# Antibody variants against the acidic face of acyl carrier protein

The most distinctive residue of this site is the serine of the Asp-Ser-Leu motif, where acyl carrier protein normally carries its phosphopantetheine arm. The binder is an antibody Fv, with residues numbered sequentially along each chain. Nothing here has been made or assayed, so every structure and every effect on binding is a prediction.

Target: MLEQIKKMVADNLGVEESKITENASFKDDLGADSLDLFELTMALEDEYGIEIPSEDLEKIVTVGDVVEYVNAHKE

Starting design: VH: EVQLLESGGGLVQPGGSLRLSCAASGFTFDKYRRSWVRQAPGKGLEWVSAISRRGRVAYYADSVKGRFTISRDNSKNTLYLQMNSLRAEDTAVYYCARPIRSRRKRSELWGRGTLVTVSS VL: QSVLTQPPSVSAAPGQKVTISCSGSSSDLGFYARSWYQQLPGTAPKLLIYDSNIRPSGIPDRFSGSKSGTSATLGITGLQTGDEADYYCGTGDILSRAWVFGGGTKLTVL

Here is the predicted structure of the unmutated complex.
Amino acid sequence: MLEQIKKMVADNLGVEESKITENASFKDDLGADSLDLFELTMALEDEYGIEIPSEDLEKIVTVGDVVEYVNAHKE
Amino acid sequence: EVQLLESGGGLVQPGGSLRLSCAASGFTFDKYRRSWVRQAPGKGLEWVSAISRRGRVAYYADSVKGRFTISRDNSKNTLYLQMNSLRAEDTAVYYCARPIRSRRKRSELWGRGTLVTVSS
Amino acid sequence: QSVLTQPPSVSAAPGQKVTISCSGSSSDLGFYARSWYQQLPGTAPKLLIYDSNIRPSGIPDRFSGSKSGTSATLGITGLQTGDEADYYCGTGDILSRAWVFGGGTKLTVL
Repeated sequence: MLEQIKKMVADNLGVEESKITENASFKDDLGADSLDLFELTMALEDEYGIEIPSEDLEKIVTVGDVVEYVNAHKE
Repeated sequence: EVQLLESGGGLVQPGGSLRLSCAASGFTFDKYRRSWVRQAPGKGLEWVSAISRRGRVAYYADSVKGRFTISRDNSKNTLYLQMNSLRAEDTAVYYCARPIRSRRKRSELWGRGTLVTVSS
Repeated sequence: QSVLTQPPSVSAAPGQKVTISCSGSSSDLGFYARSWYQQLPGTAPKLLIYDSNIRPSGIPDRFSGSKSGTSATLGITGLQTGDEADYYCGTGDILSRAWVFGGGTKLTVL
């Protein structure tokens, strides 16, 4: 799961996969902006067939947060 | 050469329906989100809707929610916009757009637009 | 629900520099990146700038973007008569799941 999420983050943010760690913050460590997060959110929902409410998006800060969220909500 | 071509515009009465199409050519199976953007005569750009690469996720502007449905048929490389309960304020040129990505660079491809006129 | 504000018009002479501002109304200061679009008369829009300061391939370096706080700026140097167009900023608003355009700025080259 983590490696799959890392590839999606790299593809959608245009960041080297080597810079992506479980503890990496999208804003502070990966330099993601509102467009990057818009694209990534749509990609995650599309790939895993999930819907992420805005209140949950506000709690997702790191790559690890995404992995945990997807694992808890996929299917 | 990659191109997008919108079609299906025309004159329709308020309350009517139209279905717009956006055919893509010059590239294989689409890997990108697709979007509709409209521009009322003499006005600015207004984003209408976007759909994910597989079509599982669609987002809509508040002004069209519940009336418009975006869809795609990836086997035909075609994007659609079903417009129901049309209003005069929906009168616009409708563009389809998609991102173009190379490794570290982005761009966007836009069609030429199709005119929808909602009038009695 | 973000609102992007642009001046309705700007003008400058050929060869000069002009800037076009794009201000966000969101309380999330400094977060929103801006895309910039050029629309020549009678044509579809074209992406000029994304991620606030990056040019797509084929866009000349006399077009530049920057961001400070809630504002973004498109800069155009060495103005040419062919630069007369409408210019739009845009951004993604992830909380509302929407893309937002500014009202547009008409550039006149006199």

That serine is target S34. Beside it, target L35, L37, F38 and M42 form a hydrophobic strip bordered by the acids D33, D36, E39, E45, D46 and E47. At the start, the light chain surrounds target S34, while heavy CDR-H2 covers the stretch from target M42 to E47. The starting design is the current lead until a variant displaces it.

## Light A98V

Light A98V is expected to make little difference. This CDR-L3 position only grazes target F38, whether it holds alanine or the bulkier valine. Light L95 picks up target L57 with no evident benefit, and the change is set aside.

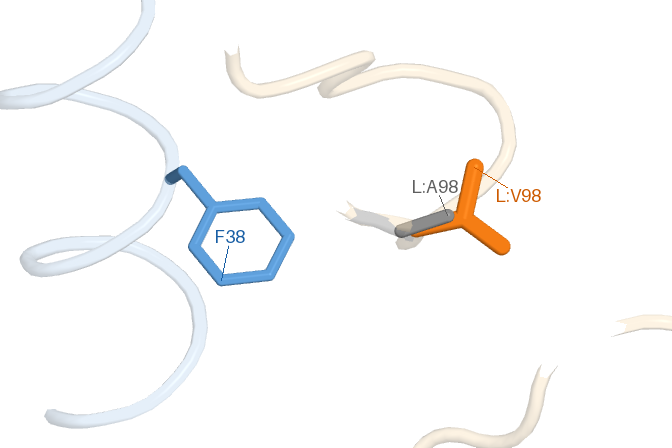
Light A98V near target F38, with the old side chain in gray, the new one in orange and the target in blue. Only one of the repeated predictions is pictured each time, with dashes for its possible hydrogen bonds; the text follows the consensus of the predictions, so the two can differ.

## Heavy S52Y and V57L

Together, heavy S52Y and V57L are expected to hurt. In the current lead, heavy S52 hydrogen-bonds to target D46, and heavy V57 rests against target E45 and D46. The variant cannot be placed reliably on the target. Both replacements are larger, so crowding in CDR-H2 is plausible, though either could be responsible.

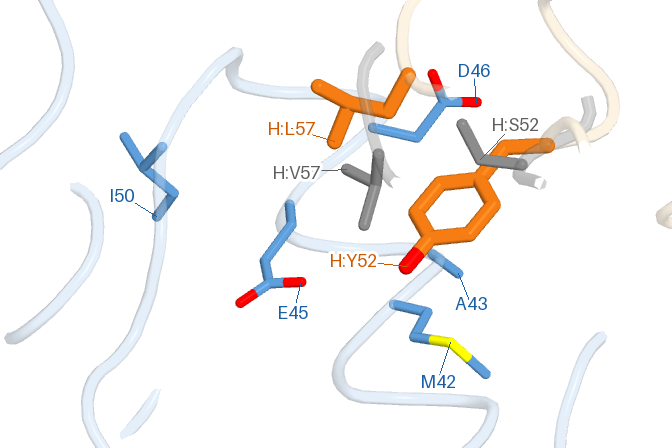
Heavy S52Y and V57L with target M42, A43, E45, D46 and I50.

## Heavy Y59T and light Y32N

Pairing heavy Y59T with light Y32N is also expected to hurt. Heavy Y59 lies across target F38 and M42 and hydrogen-bonds to E45, while light Y32 in CDR-L1 leans on target S34. Neither shorter replacement keeps a steady contact. Lost aromatic packing probably matters, but the cost cannot be divided between the two.

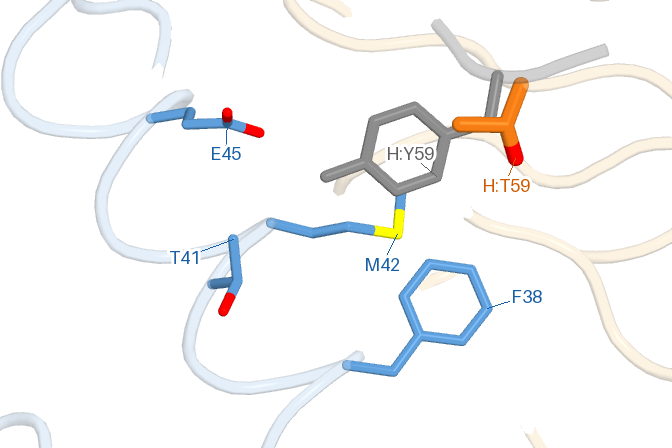
Heavy Y59T with target F38, T41, M42 and E45.

## Light I94V and R97K

Light I94V with R97K is expected to help. The smaller valine keeps target L37 and F38 and exchanges T41 for S34. The lysine does what the arginine did, forming a salt bridge with target E45 and a hydrogen bond to the I52 backbone.

Elsewhere, light Y32 loses its packing on target S34, and light L95 its backbone bond to target S54. Slimmer side chains may seat CDR-L3 more comfortably, although the contacts show no clear gain. Both changes enter the current lead.

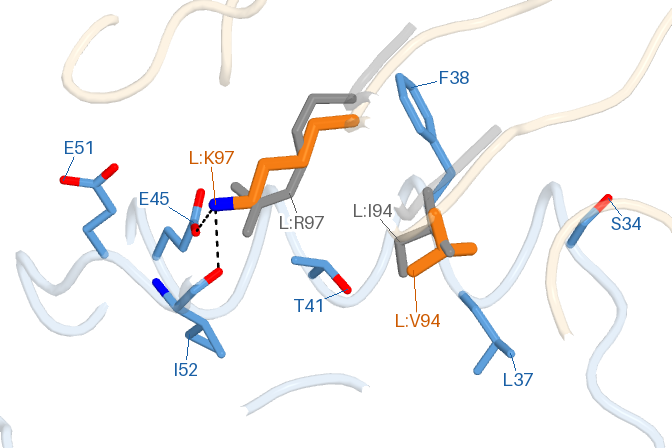
Light I94V and R97K with target S34, L37, F38, T41, E45, E51 and I52.

## Light Y32D

Predicted binding is essentially unchanged by light Y32D. The tyrosine by now only brushes target D33, and the aspartate makes no lasting contact, which may be why an added acid is tolerated near this acidic surface. Small gains for heavy R101 and light F31 do not shift the result, and the tyrosine stays.

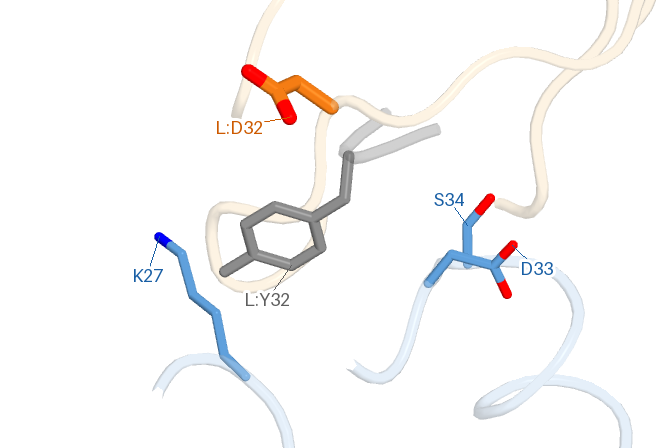
Light Y32D with target K27, D33 and S34.

## Heavy Y59F

Heavy Y59F, which removes just a hydroxyl, is expected to hurt. The ring still covers target F38 and M42 and touches E45, but it can no longer hydrogen-bond to that glutamate. Light V94 also slips off target S34. Tyrosine appears to suit this boundary between hydrophobic and charged surface because it can serve both.

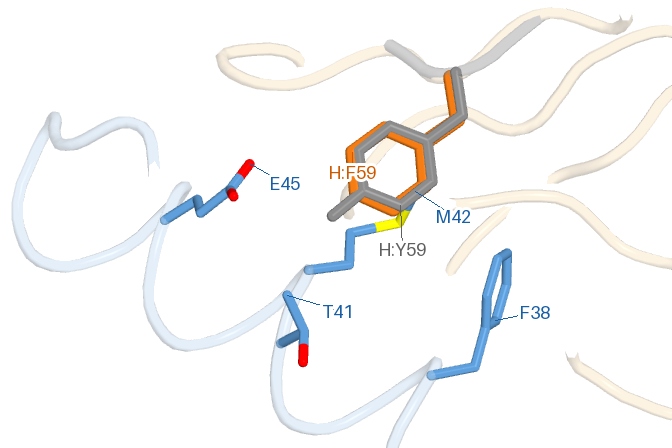
Heavy Y59F with target F38, T41, M42 and E45.

## Heavy P99S and light A98V

Heavy P99S combined with light A98V is expected to help greatly. Neither position does much directly: the CDR-H3 proline only skims target E39, the serine has no steady contact, and light 98 stays at the fringe of target F38.

The differences lie elsewhere. Heavy R104 gains packing on target G14, light L29 forms a backbone hydrogen bond with target S34, and light Y32 bonds to target D33. Light D51 escapes the like charge of target D33, although heavy R33 and light A33 lose some packing.

Removing the proline may let CDR-H3 settle differently. Light A98V was neutral alone, but in an earlier background, so the credit remains uncertain. The current lead takes both.

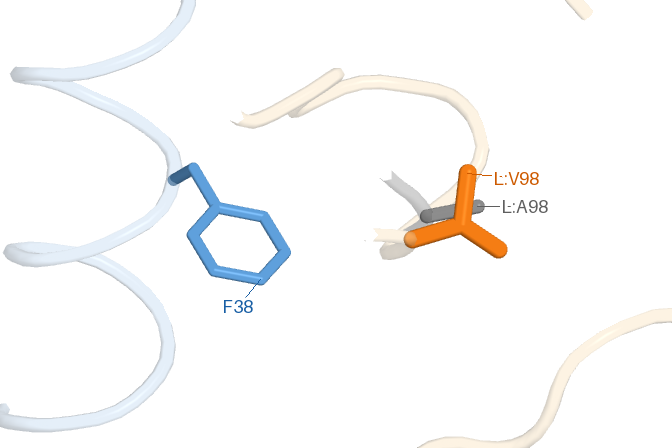
Light A98V beside target F38.

## Heavy S52A and light A33T

The combination of heavy S52A and light A33T is expected to hurt. Alanine at heavy 52 keeps the packing on target M42 and D46 but cannot make the serine's hydrogen bond to D46. Light T33 reaches target D33 and bonds to S34, where the alanine had no steady contact. Meanwhile, heavy R101 loses its salt bridge with target E39. The missing hydroxyl is a reasonable suspect, but the threonine may share the cost.

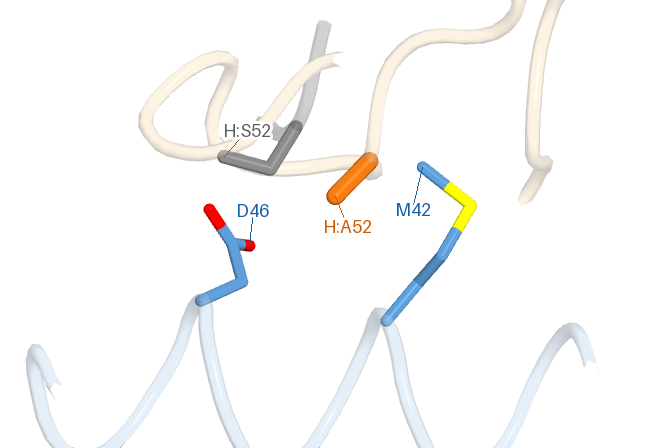
Heavy S52A with target M42 and D46.

## Heavy R101K

Although it preserves the charge, heavy R101K is expected to hurt. The CDR-H3 arginine packs against target N12 and pairs with E39, whereas the lysine pairs with D36 instead. Light D28 and L29 also lose backbone bonds to target K27 and S34, respectively, despite gains for other heavy-chain arginines. The longer, broader guanidinium side chain may hold the whole pose in better register.

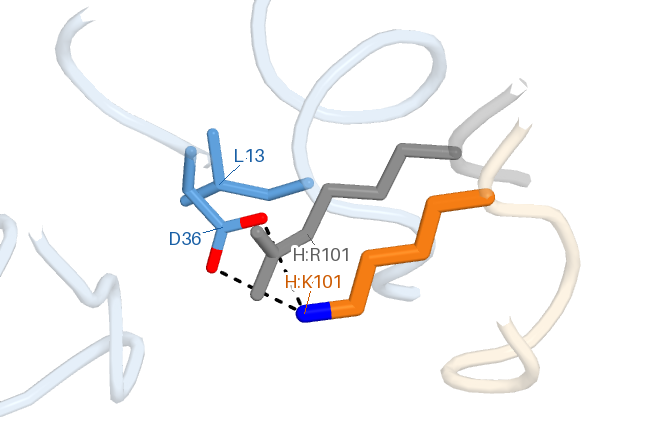
Heavy R101K with target L13 and D36, the old binder overlaid on the new pose.

## Heavy S52Y and Y59E

Heavy S52Y with Y59E is expected to hurt badly. The current lead uses these positions to pack on target M42 and hydrogen-bond to D46 and E45, and the variant yields no dependable pose. A ring may not fit at heavy 52, and a glutamate at heavy 59 would likely be repelled by target E45.

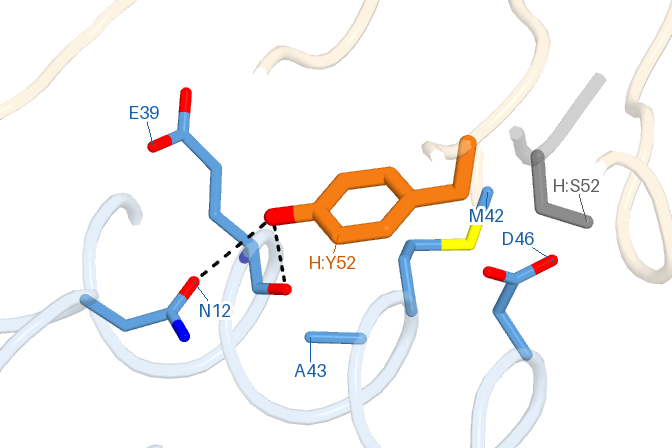
Heavy S52Y with target N12, E39, M42, A43 and D46.

## Heavy R53H and light W99F

Changing heavy R53H and light W99F together is expected to hurt. Heavy 53 stays marginal to target D46, and phenylalanine at light 99 packs on target L35 as tryptophan did. More changes at a distance: heavy R101 loses target E39, light D28 and L29 lose their backbone bonds, and acidic light D51 comes close to target D36. These shifts may explain the decline, but cannot be traced to either change.

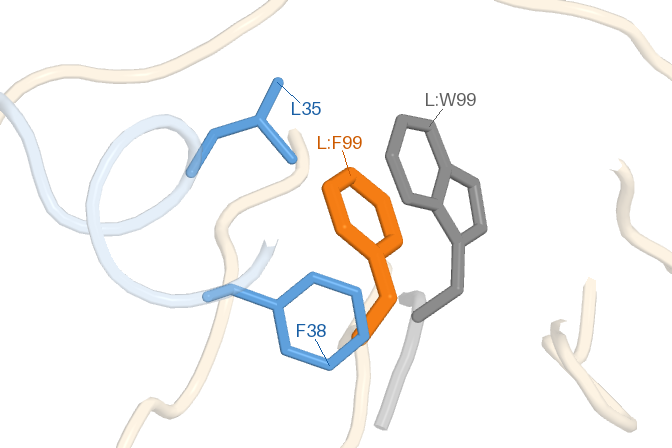
Light W99F with target L35 and F38.

## Light W99Y

Light W99Y on its own is expected to help. The tyrosine keeps the packing on target L35, while light L95 trades its backbone bond to target S54 for contact with E58. A smaller ring with a polar tip may fit this spot better, though no hydrogen bond appears for the hydroxyl and the contacts leave the gain largely unexplained. The tyrosine joins the current lead.

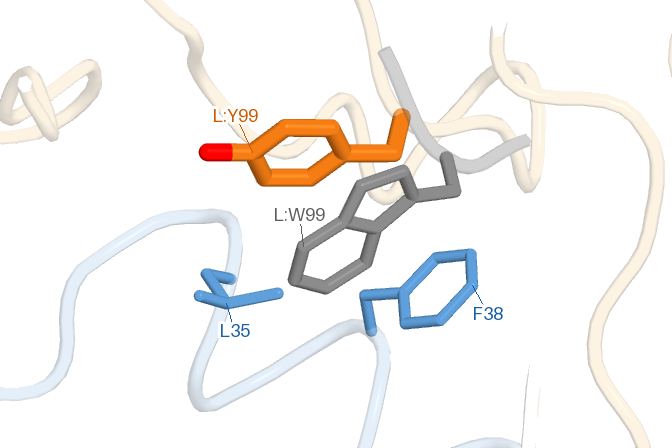
Light W99Y with target L35 and F38.

## Heavy R54K and light A33T

Heavy R54K alongside light A33T is expected to hurt. The lysine retains the arginine's contacts with target D46 and its salt bridge to E47, and the threonine adds a hydrogen bond to target D33. Around target S34, light T91 gains a bond while light V94 loses its backbone one. That rearrangement may be the cost, since little is visibly lost at the changed positions.

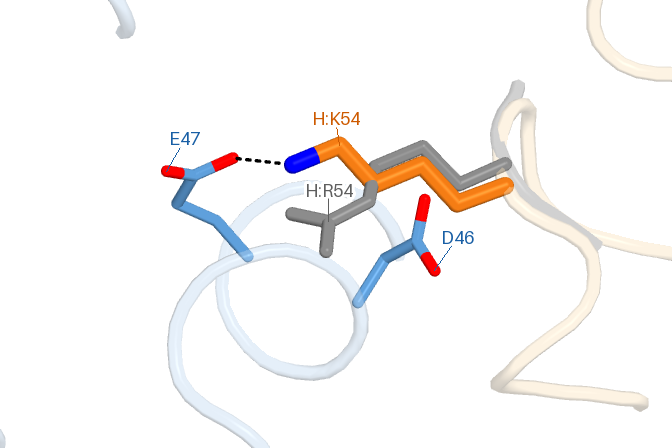
Heavy R54K with target D46 and E47.

## Heavy R53S and light A33T

With heavy R53S as its partner, light A33T gives another variant that is expected to hurt. Heavy 53 is peripheral before and after. The threonine keeps the alanine's packing on target D33 and bonds to the S34 backbone, but light V94 loses both its bond to target S34 and its packing on F38. The branched side chain may unsettle the light chain here, though it is never tested alone.

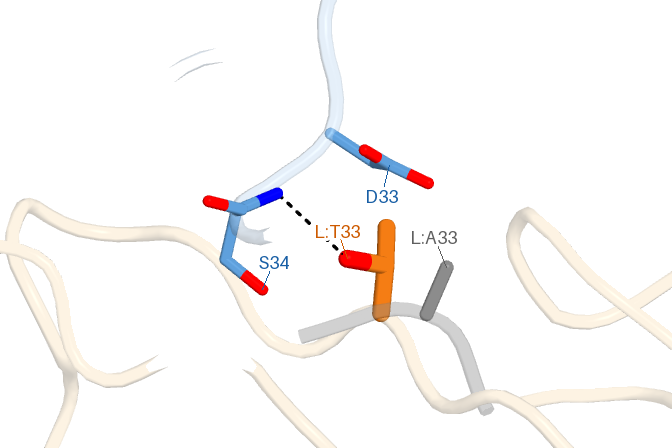
Light A33T with target D33 and S34.

## Heavy Y59D and R104K

The pair heavy Y59D and R104K is expected to hurt. Aspartate hardly reaches target F38 and M42, and gives up the tyrosine's hydrogen bonds to E45 and the M42 backbone. Heavy K104 still touches target G14 but lacks the arginine's backbone bond to it. Both losses could contribute, and the first fits the other replacements of heavy Y59.

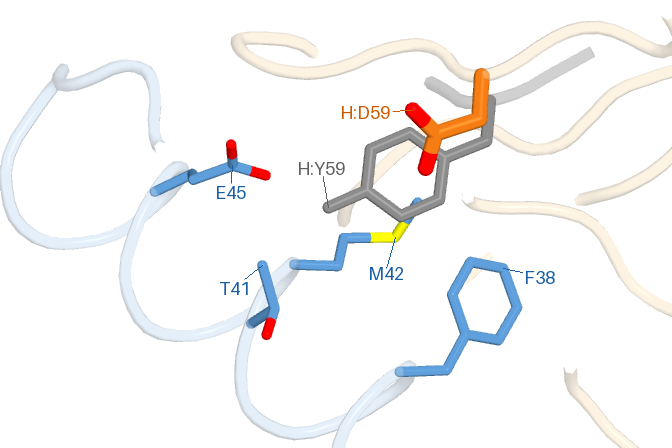
Heavy Y59D with target F38, T41, M42 and E45.

## Heavy R53S and light G92A

Heavy R53S with light G92A is expected neither to help nor to hurt. The serine hydrogen-bonds to target D46, which the arginine only grazed. Light A92 keeps the glycine's backbone bond to target S34 and adds packing on S34, L35 and F38. Light V94 loses its bond to target S34, perhaps offsetting these gains, and the current lead stands.

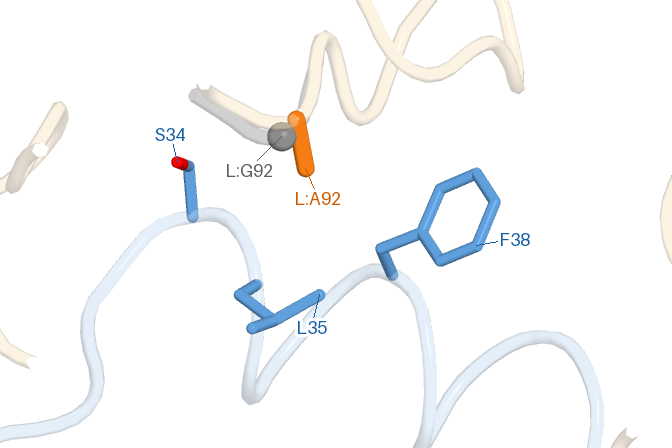
Light G92A with target S34, L35 and F38.

## Heavy S52F and light V98F

A large loss is expected from heavy S52F with light V98F. The ring at heavy 52 extends its packing to target A43 but forfeits the hydrogen bond to D46, while light 98 still scarcely meets target F38. Neighboring CDR-H2 residues gain contacts with target D46 and E47, yet heavy R33 loses target M42, heavy Y59 its packing on target E45, and light G92 its bond to target S34. Added bulk may be levering the antibody out of position.

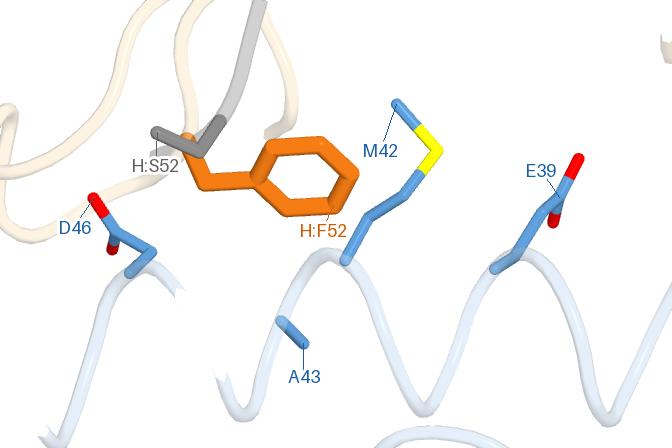
Heavy S52F with target E39, M42, A43 and D46.

## Light K97R and Y99R

Light K97R plus Y99R is expected to hurt. Arginine at light 97 repeats the lysine's bonds to target E45 and I52. Arginine at light 99 still touches target L35, but a charged side chain is probably a poorer partner for leucine than a ring. Heavy Y59 also loses packing on target E45, and light V94 its bond to target S34. Neither change is kept.

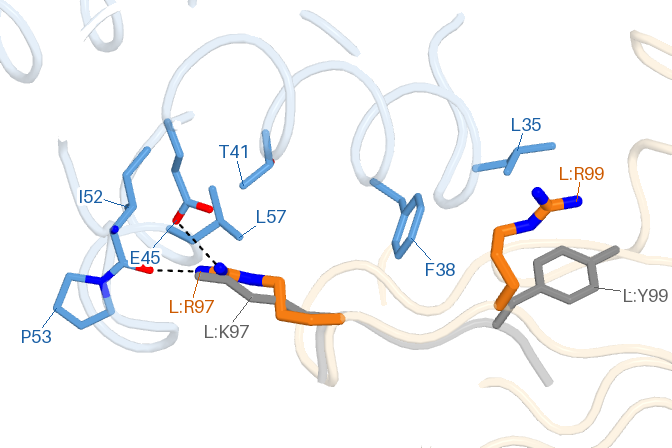
Light K97R and Y99R with target L35, F38, T41, E45, I52, P53 and L57.

## The resulting design

The best design carries heavy P99S and light I94V, R97K, A98V and W99Y. It is predicted to bind far better than the start, and its interface is modelled with confidence.

Final design: VH: EVQLLESGGGLVQPGGSLRLSCAASGFTFDKYRRSWVRQAPGKGLEWVSAISRRGRVAYYADSVKGRFTISRDNSKNTLYLQMNSLRAEDTAVYYCARSIRSRRKRSELWGRGTLVTVSS VL: QSVLTQPPSVSAAPGQKVTISCSGSSSDLGFYARSWYQQLPGTAPKLLIYDSNIRPSGIPDRFSGSKSGTSATLGITGLQTGDEADYYCGTGDVLSKVYVFGGGTKLTVL

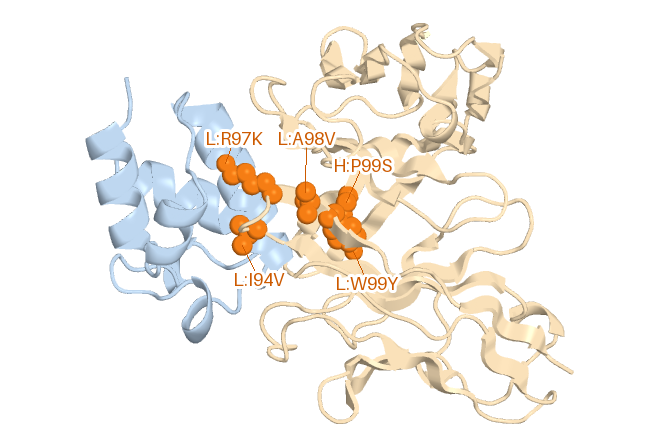
The final complex, with the target pale blue, the binder pale orange and the side chains that differ from the start as orange spheres.

## What this target wants

The predictions favor positive charge along the acidic border: heavy R33, R101 and R106 at target D36 and E39, heavy R54 at target E47, and light K97 at target E45. Charge alone seems insufficient, since lysine does worse than arginine at heavy 101.

On the hydrophobic strip, they favor light V94 against target L37 and F38, and tyrosine over tryptophan at light 99 against target L35. Heavy 59 wants tyrosine, with its ring on target F38 and M42 and its hydroxyl on E45. Heavy 52 appears to need a small hydrogen-bond donor for target D46, and target S34 is held by backbone bonds from light F31, G92 and V94. Heavy S99 and light V98 are favored as a pair, despite making almost no contact.

The predictions argue against replacing heavy Y59 and, from paired changes only, against rings at heavy 52, threonine at light 33 and arginine at light 99. An added local contact is not enough to favor a change, particularly when contacts around target S34 are lost in exchange.